Antibody variants against a Vibrio plasmid stabilization protein

The surface this antibody Fv covers on its target, a plasmid stabilization protein from Vibrio, is mostly helical, with strands alongside. It combines a hydrophobic patch of phenylalanine, valine and leucine side chains with many negatively charged glutamates.

Target sequence: MEVIFTEMAVNCLLEIESLAVENHSEEQVAAFTEGLVNRNYDAISEDPERYRYNPTLLDFGVKFRERLDSSYRCLYEIIDNKAYVMLVLHTKQDLISALYRHQIIKGFN

Starting antibody: VH: QLQLQESGPGLVKPSETLTLTCTVSGGSVLRLLYLSVWIRQPPGKGLEWIGHILNFELPNYNPSLKSRVTVSVDTSKNQFSLKLNSVAATDTALYYCARARLSTGAQYFDIWGQGTLVTVSS VL: QSALTQPASVSGSPGQSITISCTGTSSDIGGYDSVSWYQQHPGKAPELMIYKVSKRPSGVSDRFSGSKSGNTASLTISGLQAEDEADYYCSSLNDNDQVVFGGGTKLTVL

Predicted starting complex, target first:
């Protein structure tokens, strides 16, 4: 199945890089994010239905599947036989706050 | 190891459509956090950004060319392309394809093709 | 013309240091560490020399350095060599997500 990283997912990866570069070289940071992307791409493209829906997001009405890698959640949705990676977040990040921050949902704080 | 090579016509008549192709070798045309880019250089002049595409879905174009330009990706051929409609003599230039690394607030072109000269003449 | 202003030419003797300036508006150059520098020898494609104002890619000599102050970026080449004779371009990503280039500087080594 084709895997597509959305603009939101790209922005998540740039945020990861911006924070990591404070304590790591640019080369180390790029290798980490590119590795994270490639492993998620390969795994999701091979078996896109293998990974369960995130239960917190599901309770909030958002049907994203989740793959965990290196303390990061890769959150994706299958639409028309394509897997769209919507967010890439550290496991300690608040999922609902991330939905608001990336404008996936709209409303008060 | 990753290499880019431009191909297309060297001569195009005014008002016609210019189509150029960039063939990617030694790696994939789709690499996340990288842009597929077109840049041109009129003879004896400087560099002008034409536009780019992130993945195959997120184009951005030079406003002066936006109404005439399309950048697209063909993953099955490991290529990306430039289409420039309604060409004029002022579109005569050396055309480069390039790869840019996307970073917060920055884009920098780390790999360039050799360039292909396109002359617009009747 | 070009959104970023560079001198048309600079020259220096072998072993000297030279500096090429790149000036724009706050919108075109001022926001982030977005400036990159390219070397272009005659008949060849440009090559990345400096990115994000001051960083060198692997394989680029430490004789090349970059800086920015206000809306002016600078490329400095120390220990000037004959092979440094080329055209040099600065580039930036502006506040409208558009790539802008300088007009180019011809470096002559005398």
């Amino acid at each position: 199945m084709e895997v597509i990283f959305t603009e939101m997912a790209v922005n998540c990866l740039l945020e990861i890089e911006s924070l990591a570069v404070e304590n790591h070289s640019e080369e180390q940071v790029a290798a980490f994010t590119e590795g994270l992307v490639n492993r998620n791409y390969d795994a999701i493209s091979e078996d896109p239905e293998r990974y369960r829906y995130n239960p917190t997001l599901l309770d909030f009405g958002v049907k994203f599947r989740e793959r965990l890698d290196s303390s990061y959640r890769c959150l994706y949705e299958i639409i028309d036989n394509k897997a769209y990676v919507m967010l890439v977040l550290h496991t300690k990040q608040d999922l609902i706050s991330a939905l608001y921050r990336h404008q996936i949902i709209k409303g008060f704080n | 190891q990753l290499q880019l090579q431009e191909s297309g016509p060297g001569l195009v008549k005014p008002s016609e459509t210019l189509t150029l192709t960039c063939t990617v070798s030694g790696g994939s045309v789709l690499r996340l956090l990288y842009l597929s880019v077109w840049i041109r250089q009129p003879p004896g002049k400087g560099l002008e950004w034409i536009g780019h595409i992130l993945n195959f879905e997120l184009p951005n174009y030079n406003p002066s060319l936006k109404s005439r330009v399309t950048v697209s990706v063909d993953t099955s051929k490991n290529q990306f392309s430039l289409k420039l409609n309604s060409v004029a003599a002022t579109d005569t230039a050396l055309y480069y394809c390039a790869r840019a690394r996307l970073s917060t607030g920055a884009q920098y072109f780390d790999i360039w093709g050799q360039g292909t000269l396109v002359t617009v003449s009747s | 013309q070009s959104a970023l202003t560079q001198p048309a030419s600079v020259s220096g003797s072998p072993g000297q240091s030279i500096t090429i300036s790149c000036t724009g508006t706050s919108s075109d150059i001022g926001g982030y560490d977005s400036v990159s520098w390219y070397q272009q020898h005659p008949g060849k494609a440009p090559e990345l020399m400096i990115y994000k104002v001051s960083k060198r890619p692997s394989g680029v000599s430490d004789r090349f350095s970059g800086s920015k102050s206000g809306n002016t970026a600078s490329l400095t080449i120390s220990g000037l060599q004959a092979e440094d004779e080329a055209d040099y371009y600065c580039s930036s990503l502006n506040d409208n997500d558009q790539v802008v280039f300088g007009g180019g500087t011809k470096l002559t080594v005398l």

All structures and binding outcomes here are computed predictions, not assay results. Residues are numbered sequentially along each chain, not by an antibody scheme. Each variant is made from the incumbent, the best design so far.

1. Problem: Heavy-chain L32, in CDR-H1, rests against target F5, V10, L13 and V37, and heavy-chain L54, in CDR-H2, against target V10. Following L32K+L54N, how does binding compare with the incumbent's? Solution: It is predicted to be far worse, so the starting design stays. No reliable bound structure emerges. Putting polar groups against a hydrophobic patch is probably costly, though neither change can be singled out.

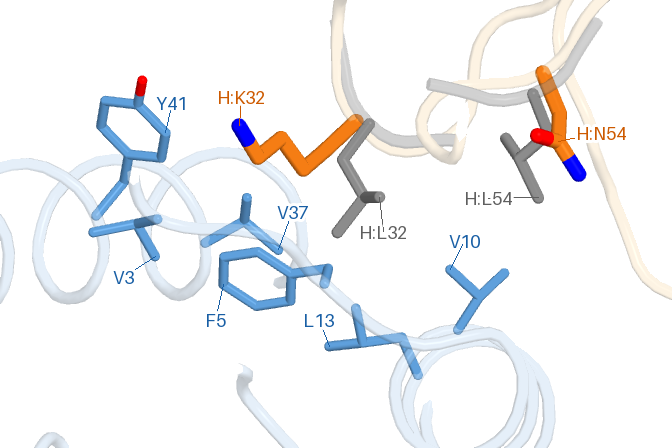
Heavy-chain L32K+L54N near target F5, V10, L13 and V37, with old side chains gray, new ones orange and target residues blue. In every panel, a dashed line is a polar contact in that particular model; some don't hold up in repeat predictions, and the text doesn't count them.

2. Problem: Heavy-chain L32 sits on the hydrophobic patch, while heavy-chain T104, in CDR-H3, hydrogen-bonds to target S18. What is the net effect of L32F+T104I? Solution: A large predicted loss in binding, and both changes are dropped. The antibody cannot be placed with confidence. The ring may crowd the patch, and isoleucine cannot make threonine's hydrogen bond.

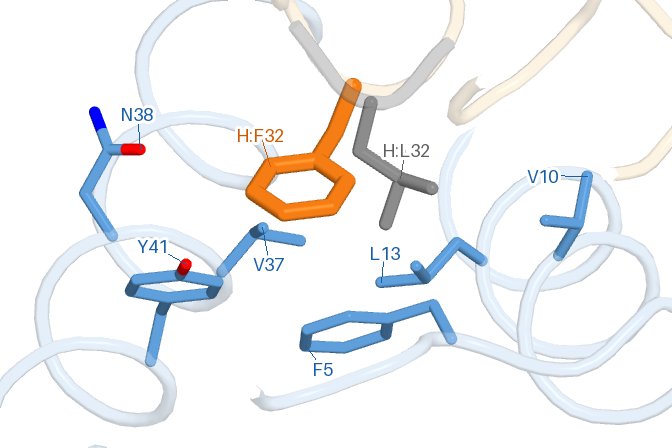
Heavy-chain L32F near target F5, V10, L13 and V37.

3. Problem: Heavy-chain L32W alone replaces the leucine lying against target F5, V10, L13 and V37. Does it push affinity up or down? Solution: Sharply down in the prediction, so leucine stays. Again there is no dependable model of the complex. Since tryptophan is hydrophobic too, excess bulk is the likely trouble.

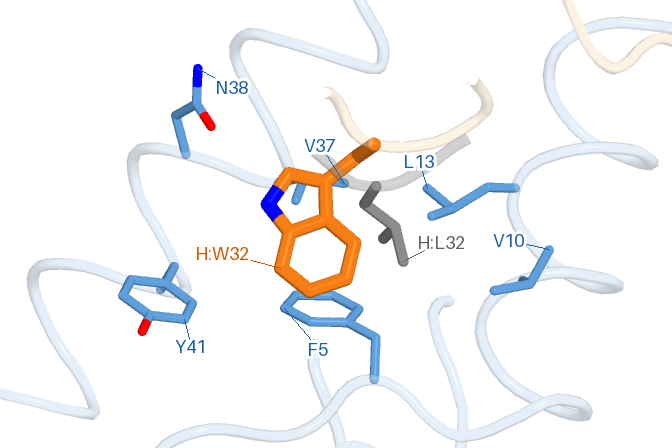
Heavy-chain L32W near target F5, V10, L13 and V37.

4. Problem: Heavy-chain T104K exchanges the threonine hydrogen-bonded to target S18 for a long, positive side chain. How does the variant compare with the incumbent? Solution: It is predicted to bind better and becomes the incumbent. The lysine only grazes target L14, E15 and S18, and heavy-chain L32 loses its packing with target L13. These contacts hardly explain the gain, although attraction to the acidic surface may contribute.

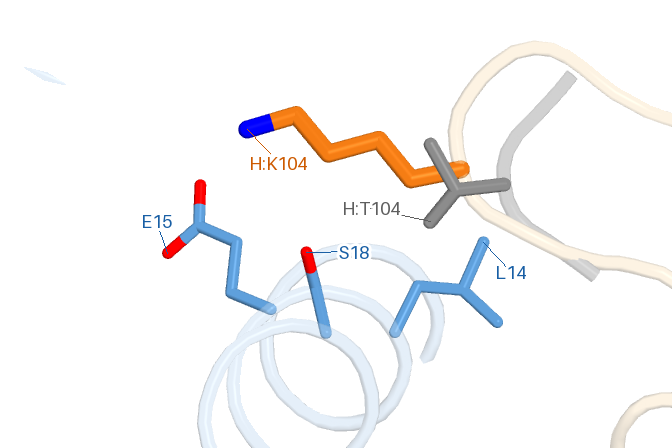
Heavy-chain T104K near target L14, E15 and S18.

5. Problem: In CDR-H1, heavy-chain R31 forms a salt bridge with target E34, and heavy-chain L32 now lies against target F5, V10 and V37. What is the net effect of R31N+L32P? Solution: A predicted gain in binding, and both changes are carried forward. Asparagine brushes target V37 and N38, while proline holds target F5 and V37. Heavy-chain L33 gains packing with target T33 and E34, though heavy-chain L102 loses it with target L14. The pair may seat the loop more favorably.

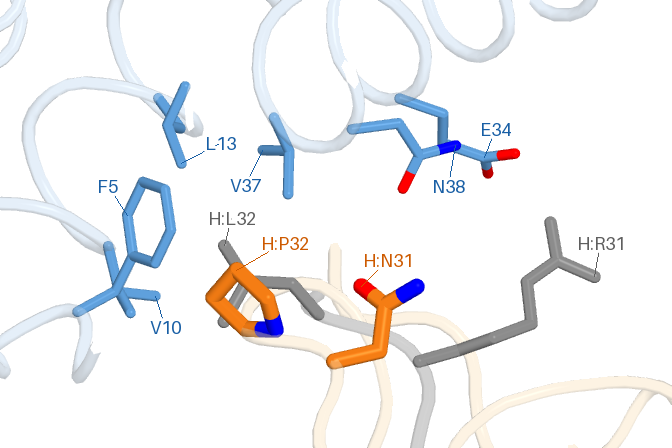
Heavy-chain R31N+L32P near target F5, E34, V37 and N38.

6. Problem: Heavy-chain L33 nestles among target L13, T33, E34 and V37, while heavy-chain E57, in CDR-H2, skims target I4 and Y84. Does L33V+E57I push affinity up or down? Solution: Far down, as computed, and the incumbent stands. Valine retains only target L13, although isoleucine settles against target I4 and heavy-chain L102 regains target L14. Valine's shorter reach is a plausible cause, but removing the glutamate may also matter.

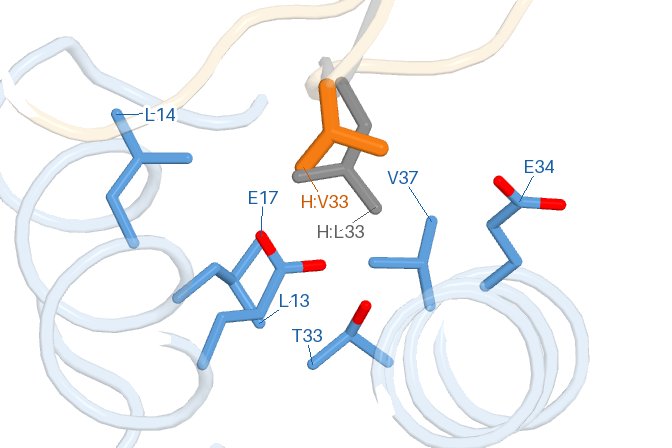
Heavy-chain L33V near target L13, T33, E34 and V37.

7. Problem: Heavy-chain Y34, in CDR-H1, leans on and hydrogen-bonds to target E34, and heavy-chain F56, in CDR-H2, rests on target I4. Following Y34G+F56D, how does binding compare? Solution: It is predicted to be much worse, and neither change is kept. Glycine makes no lasting contact, aspartate lies near target E2, and heavy-chain L30 now rests on that glutamate. Both the missing tyrosine and repulsion between negative charges could hurt.

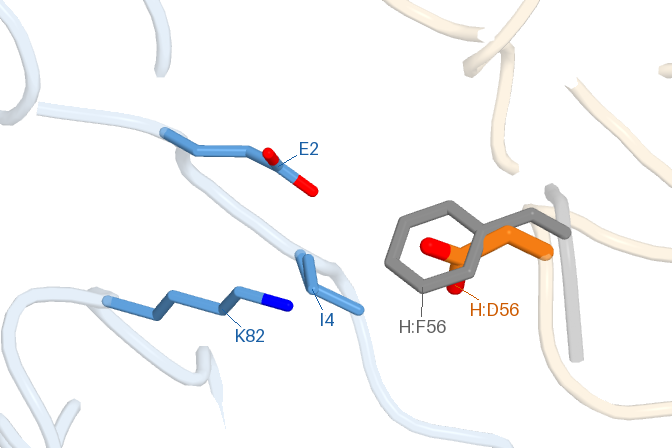
Heavy-chain F56D near target E2, I4 and K82.

8. Problem: Heavy-chain R101, in CDR-H3, forms salt bridges with target E17 and E34 and a hydrogen bond with target T33. What is the net effect of R101K? Solution: A predicted loss in binding, so arginine stays. Lysine keeps only the bridge to target E17, and heavy-chain L33 loses its packing with target E34. Contacts gained elsewhere, including a bridge from light-chain K55 to target E26, apparently do not compensate. Arginine's broad guanidinium group probably spans partners that lysine's amine cannot.

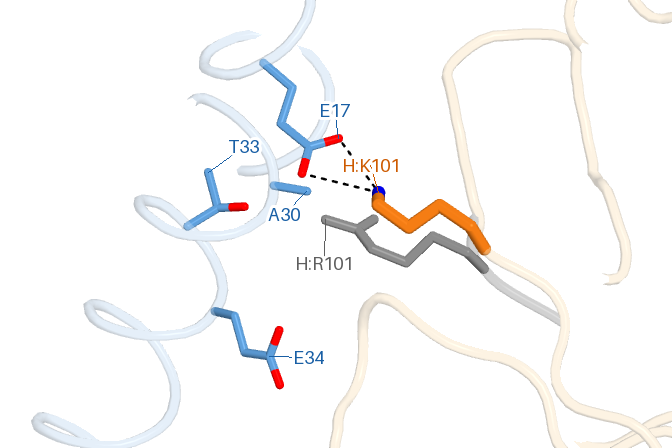
Heavy-chain R101K near target E17, T33 and E34.

9. Problem: In CDR-L2, light-chain K52 lies against target E26 and forms a salt bridge with it, while light-chain S58 has no regular partner. Does K52Y+S58M push affinity up or down? Solution: Predicted affinity falls steeply, and the variant is set aside. Tyrosine scarcely reaches target E26 and methionine stays unengaged, so the lost charge pair is the likelier cause.

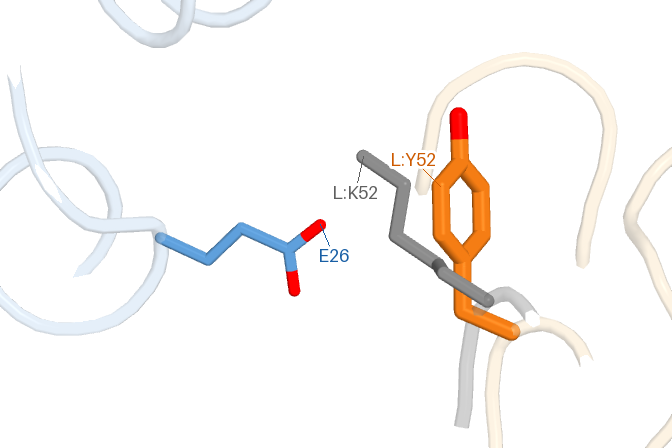
Light-chain K52Y near target E26.

10. Problem: In CDR-H1, heavy-chain L30 grazes target E2, and heavy-chain P32 sits against target F5 and V37. Following L30V+P32V, how does the variant compare? Solution: It is predicted to bind comparably, and the incumbent stays. Heavy-chain V30 has no persistent contact, while heavy-chain V32 keeps proline's partners. This suggests that a compact nonpolar side chain is enough there, without proline's ring.

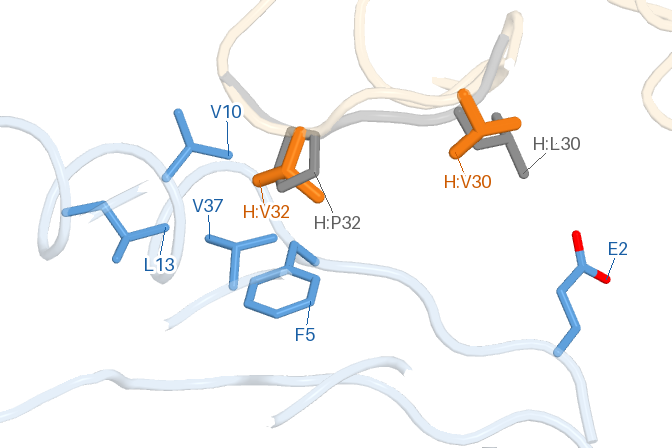
Heavy-chain L30V+P32V near target E2, F5 and V37.

11. Problem: Heavy-chain N31 lightly touches target V37 and N38, and heavy-chain Y34 holds target E34 through packing and a hydrogen bond. What is the net effect of N31T+Y34K? Solution: A large computed loss in binding, and both changes are discarded. Threonine finds no stable partner, and lysine only brushes target E34. Heavy-chain L33 trades target T33 and E34 for target L14. Opposite charge seems a poor substitute for tyrosine's fit, though the threonine may share responsibility.

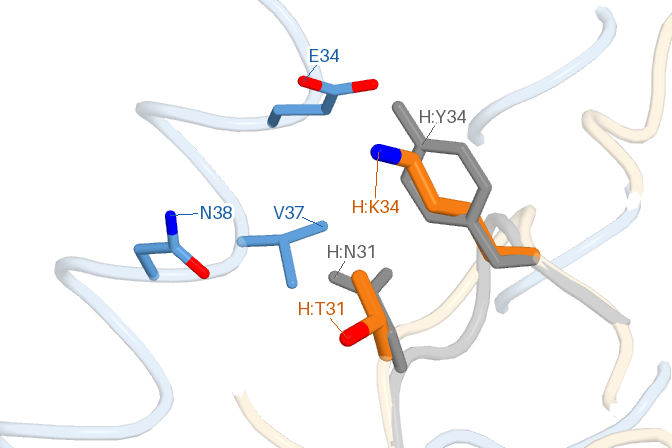
Heavy-chain N31T+Y34K near target E34, V37 and N38.

12. Problem: Heavy-chain Y34 hydrogen-bonds to target E34, while heavy-chain L58, in CDR-H2, just reaches target E7. Does Y34N+L58K push affinity up or down? Solution: Far down in the prediction, leaving the incumbent in place. Neither new side chain engages the target consistently. Heavy-chain L33 again trades target T33 and E34 for target L14, and heavy-chain F56 loses its packing with target I4. Asparagine can form hydrogen bonds but is probably too short here.

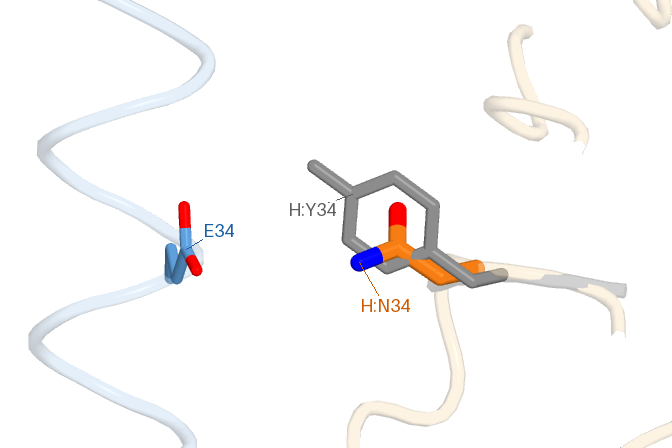
Heavy-chain Y34N near target E34.

13. Problem: Heavy-chain F56 rests on target I4, and light-chain Y51, in the framework, skims target E26 and E27. Following heavy-chain F56L + light-chain Y51N, how does binding compare? Solution: It is predicted to be about the same, so the incumbent remains. Leucine still meets target I4, while asparagine makes no lasting contact. Neither aromatic ring appears essential.

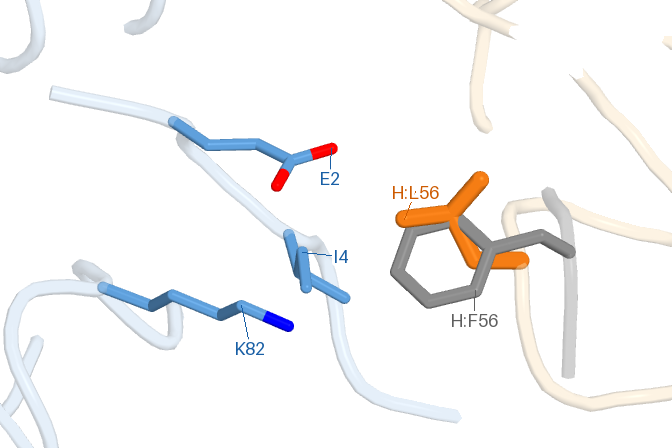
Heavy-chain F56L near target E2, I4 and K82.

14. Problem: Heavy-chain F56 lies against target I4, while light-chain D97, in CDR-L3, has no regular target partner. What is the net effect of heavy-chain F56P + light-chain D97K? Solution: A predicted gain in binding, giving a new incumbent. Lysine forms a salt bridge with target E7. Proline only grazes target E2, but neighboring heavy-chain E57 now bridges to target K82 and both hydrogen-bonds to and rests on target Y84. The charge reversal, a reshaped CDR-H2, or both may be responsible.

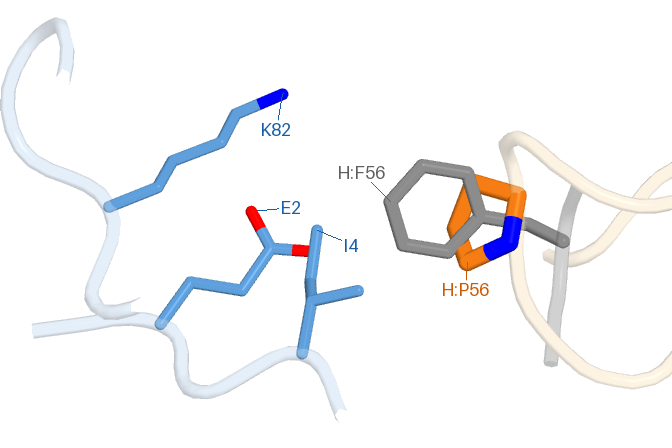
Heavy-chain F56P near target E2, I4 and K82.

15. Problem: Heavy-chain Y34 still leans on and hydrogen-bonds to target E34, and heavy-chain S103, in CDR-H3, brushes target L14. Does Y34K+S103Y push affinity up or down? Solution: Down, as modelled, and neither change is kept. Lysine makes only glancing contact with target E34, as does the new tyrosine with target L14. The old tyrosine's interactions seem to be lost with little in return.

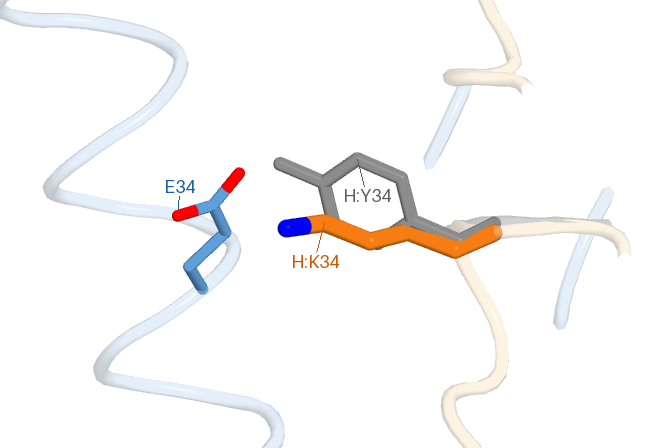
Heavy-chain Y34K near target E34.

The best design overall is variant 14, which carries heavy-chain R31N+L32P+F56P+T104K and light-chain D97K. It is predicted to bind far better than the start, with a confidently modelled interface.

Final antibody: VH: QLQLQESGPGLVKPSETLTLTCTVSGGSVLNPLYLSVWIRQPPGKGLEWIGHILNPELPNYNPSLKSRVTVSVDTSKNQFSLKLNSVAATDTALYYCARARLSKGAQYFDIWGQGTLVTVSS VL: QSALTQPASVSGSPGQSITISCTGTSSDIGGYDSVSWYQQHPGKAPELMIYKVSKRPSGVSDRFSGSKSGNTASLTISGLQAEDEADYYCSSLNDNKQVVFGGGTKLTVL

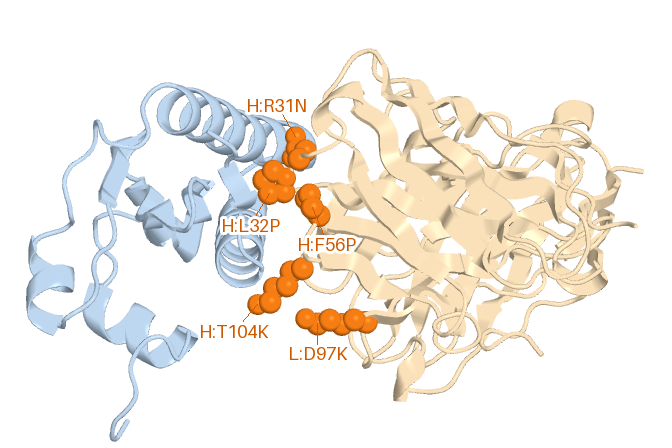
The whole final complex, with the target pale blue, the antibody pale orange and side chains that differ from the start as orange spheres.

At the hydrophobic patch, the predictions favor a close fit from CDR-H1. Heavy-chain position 32 suits a compact nonpolar residue, proline or valine, against target F5 and V37. Beside it, heavy-chain L33 reaches target L13, T33, E34 and V37, and heavy-chain Y34 hydrogen-bonds to target E34. Every variant lacking that tyrosine is predicted to bind worse, although each also carries another change. Heavy-chain L102 adds nonpolar contact with target L14.

Around the patch, the predictions favor complementary charges. In the final model, heavy-chain R101 pairs with target E17 and E34, heavy-chain K104 with target E15, light-chain K52 with target E26, and light-chain K97 with target E7. On the strands, acidic heavy-chain E57 meets target K82 and Y84, while heavy-chain N55 hydrogen-bonds to the backbone of target F5.

On the heavy chain, the predictions argue most directly against tryptophan's bulk at position 32 and lysine in place of R101. Paired changes also caution against charge at heavy-chain position 32, shortening heavy-chain L33, replacing heavy-chain Y34 or light-chain K52, and placing an acid beside target E2.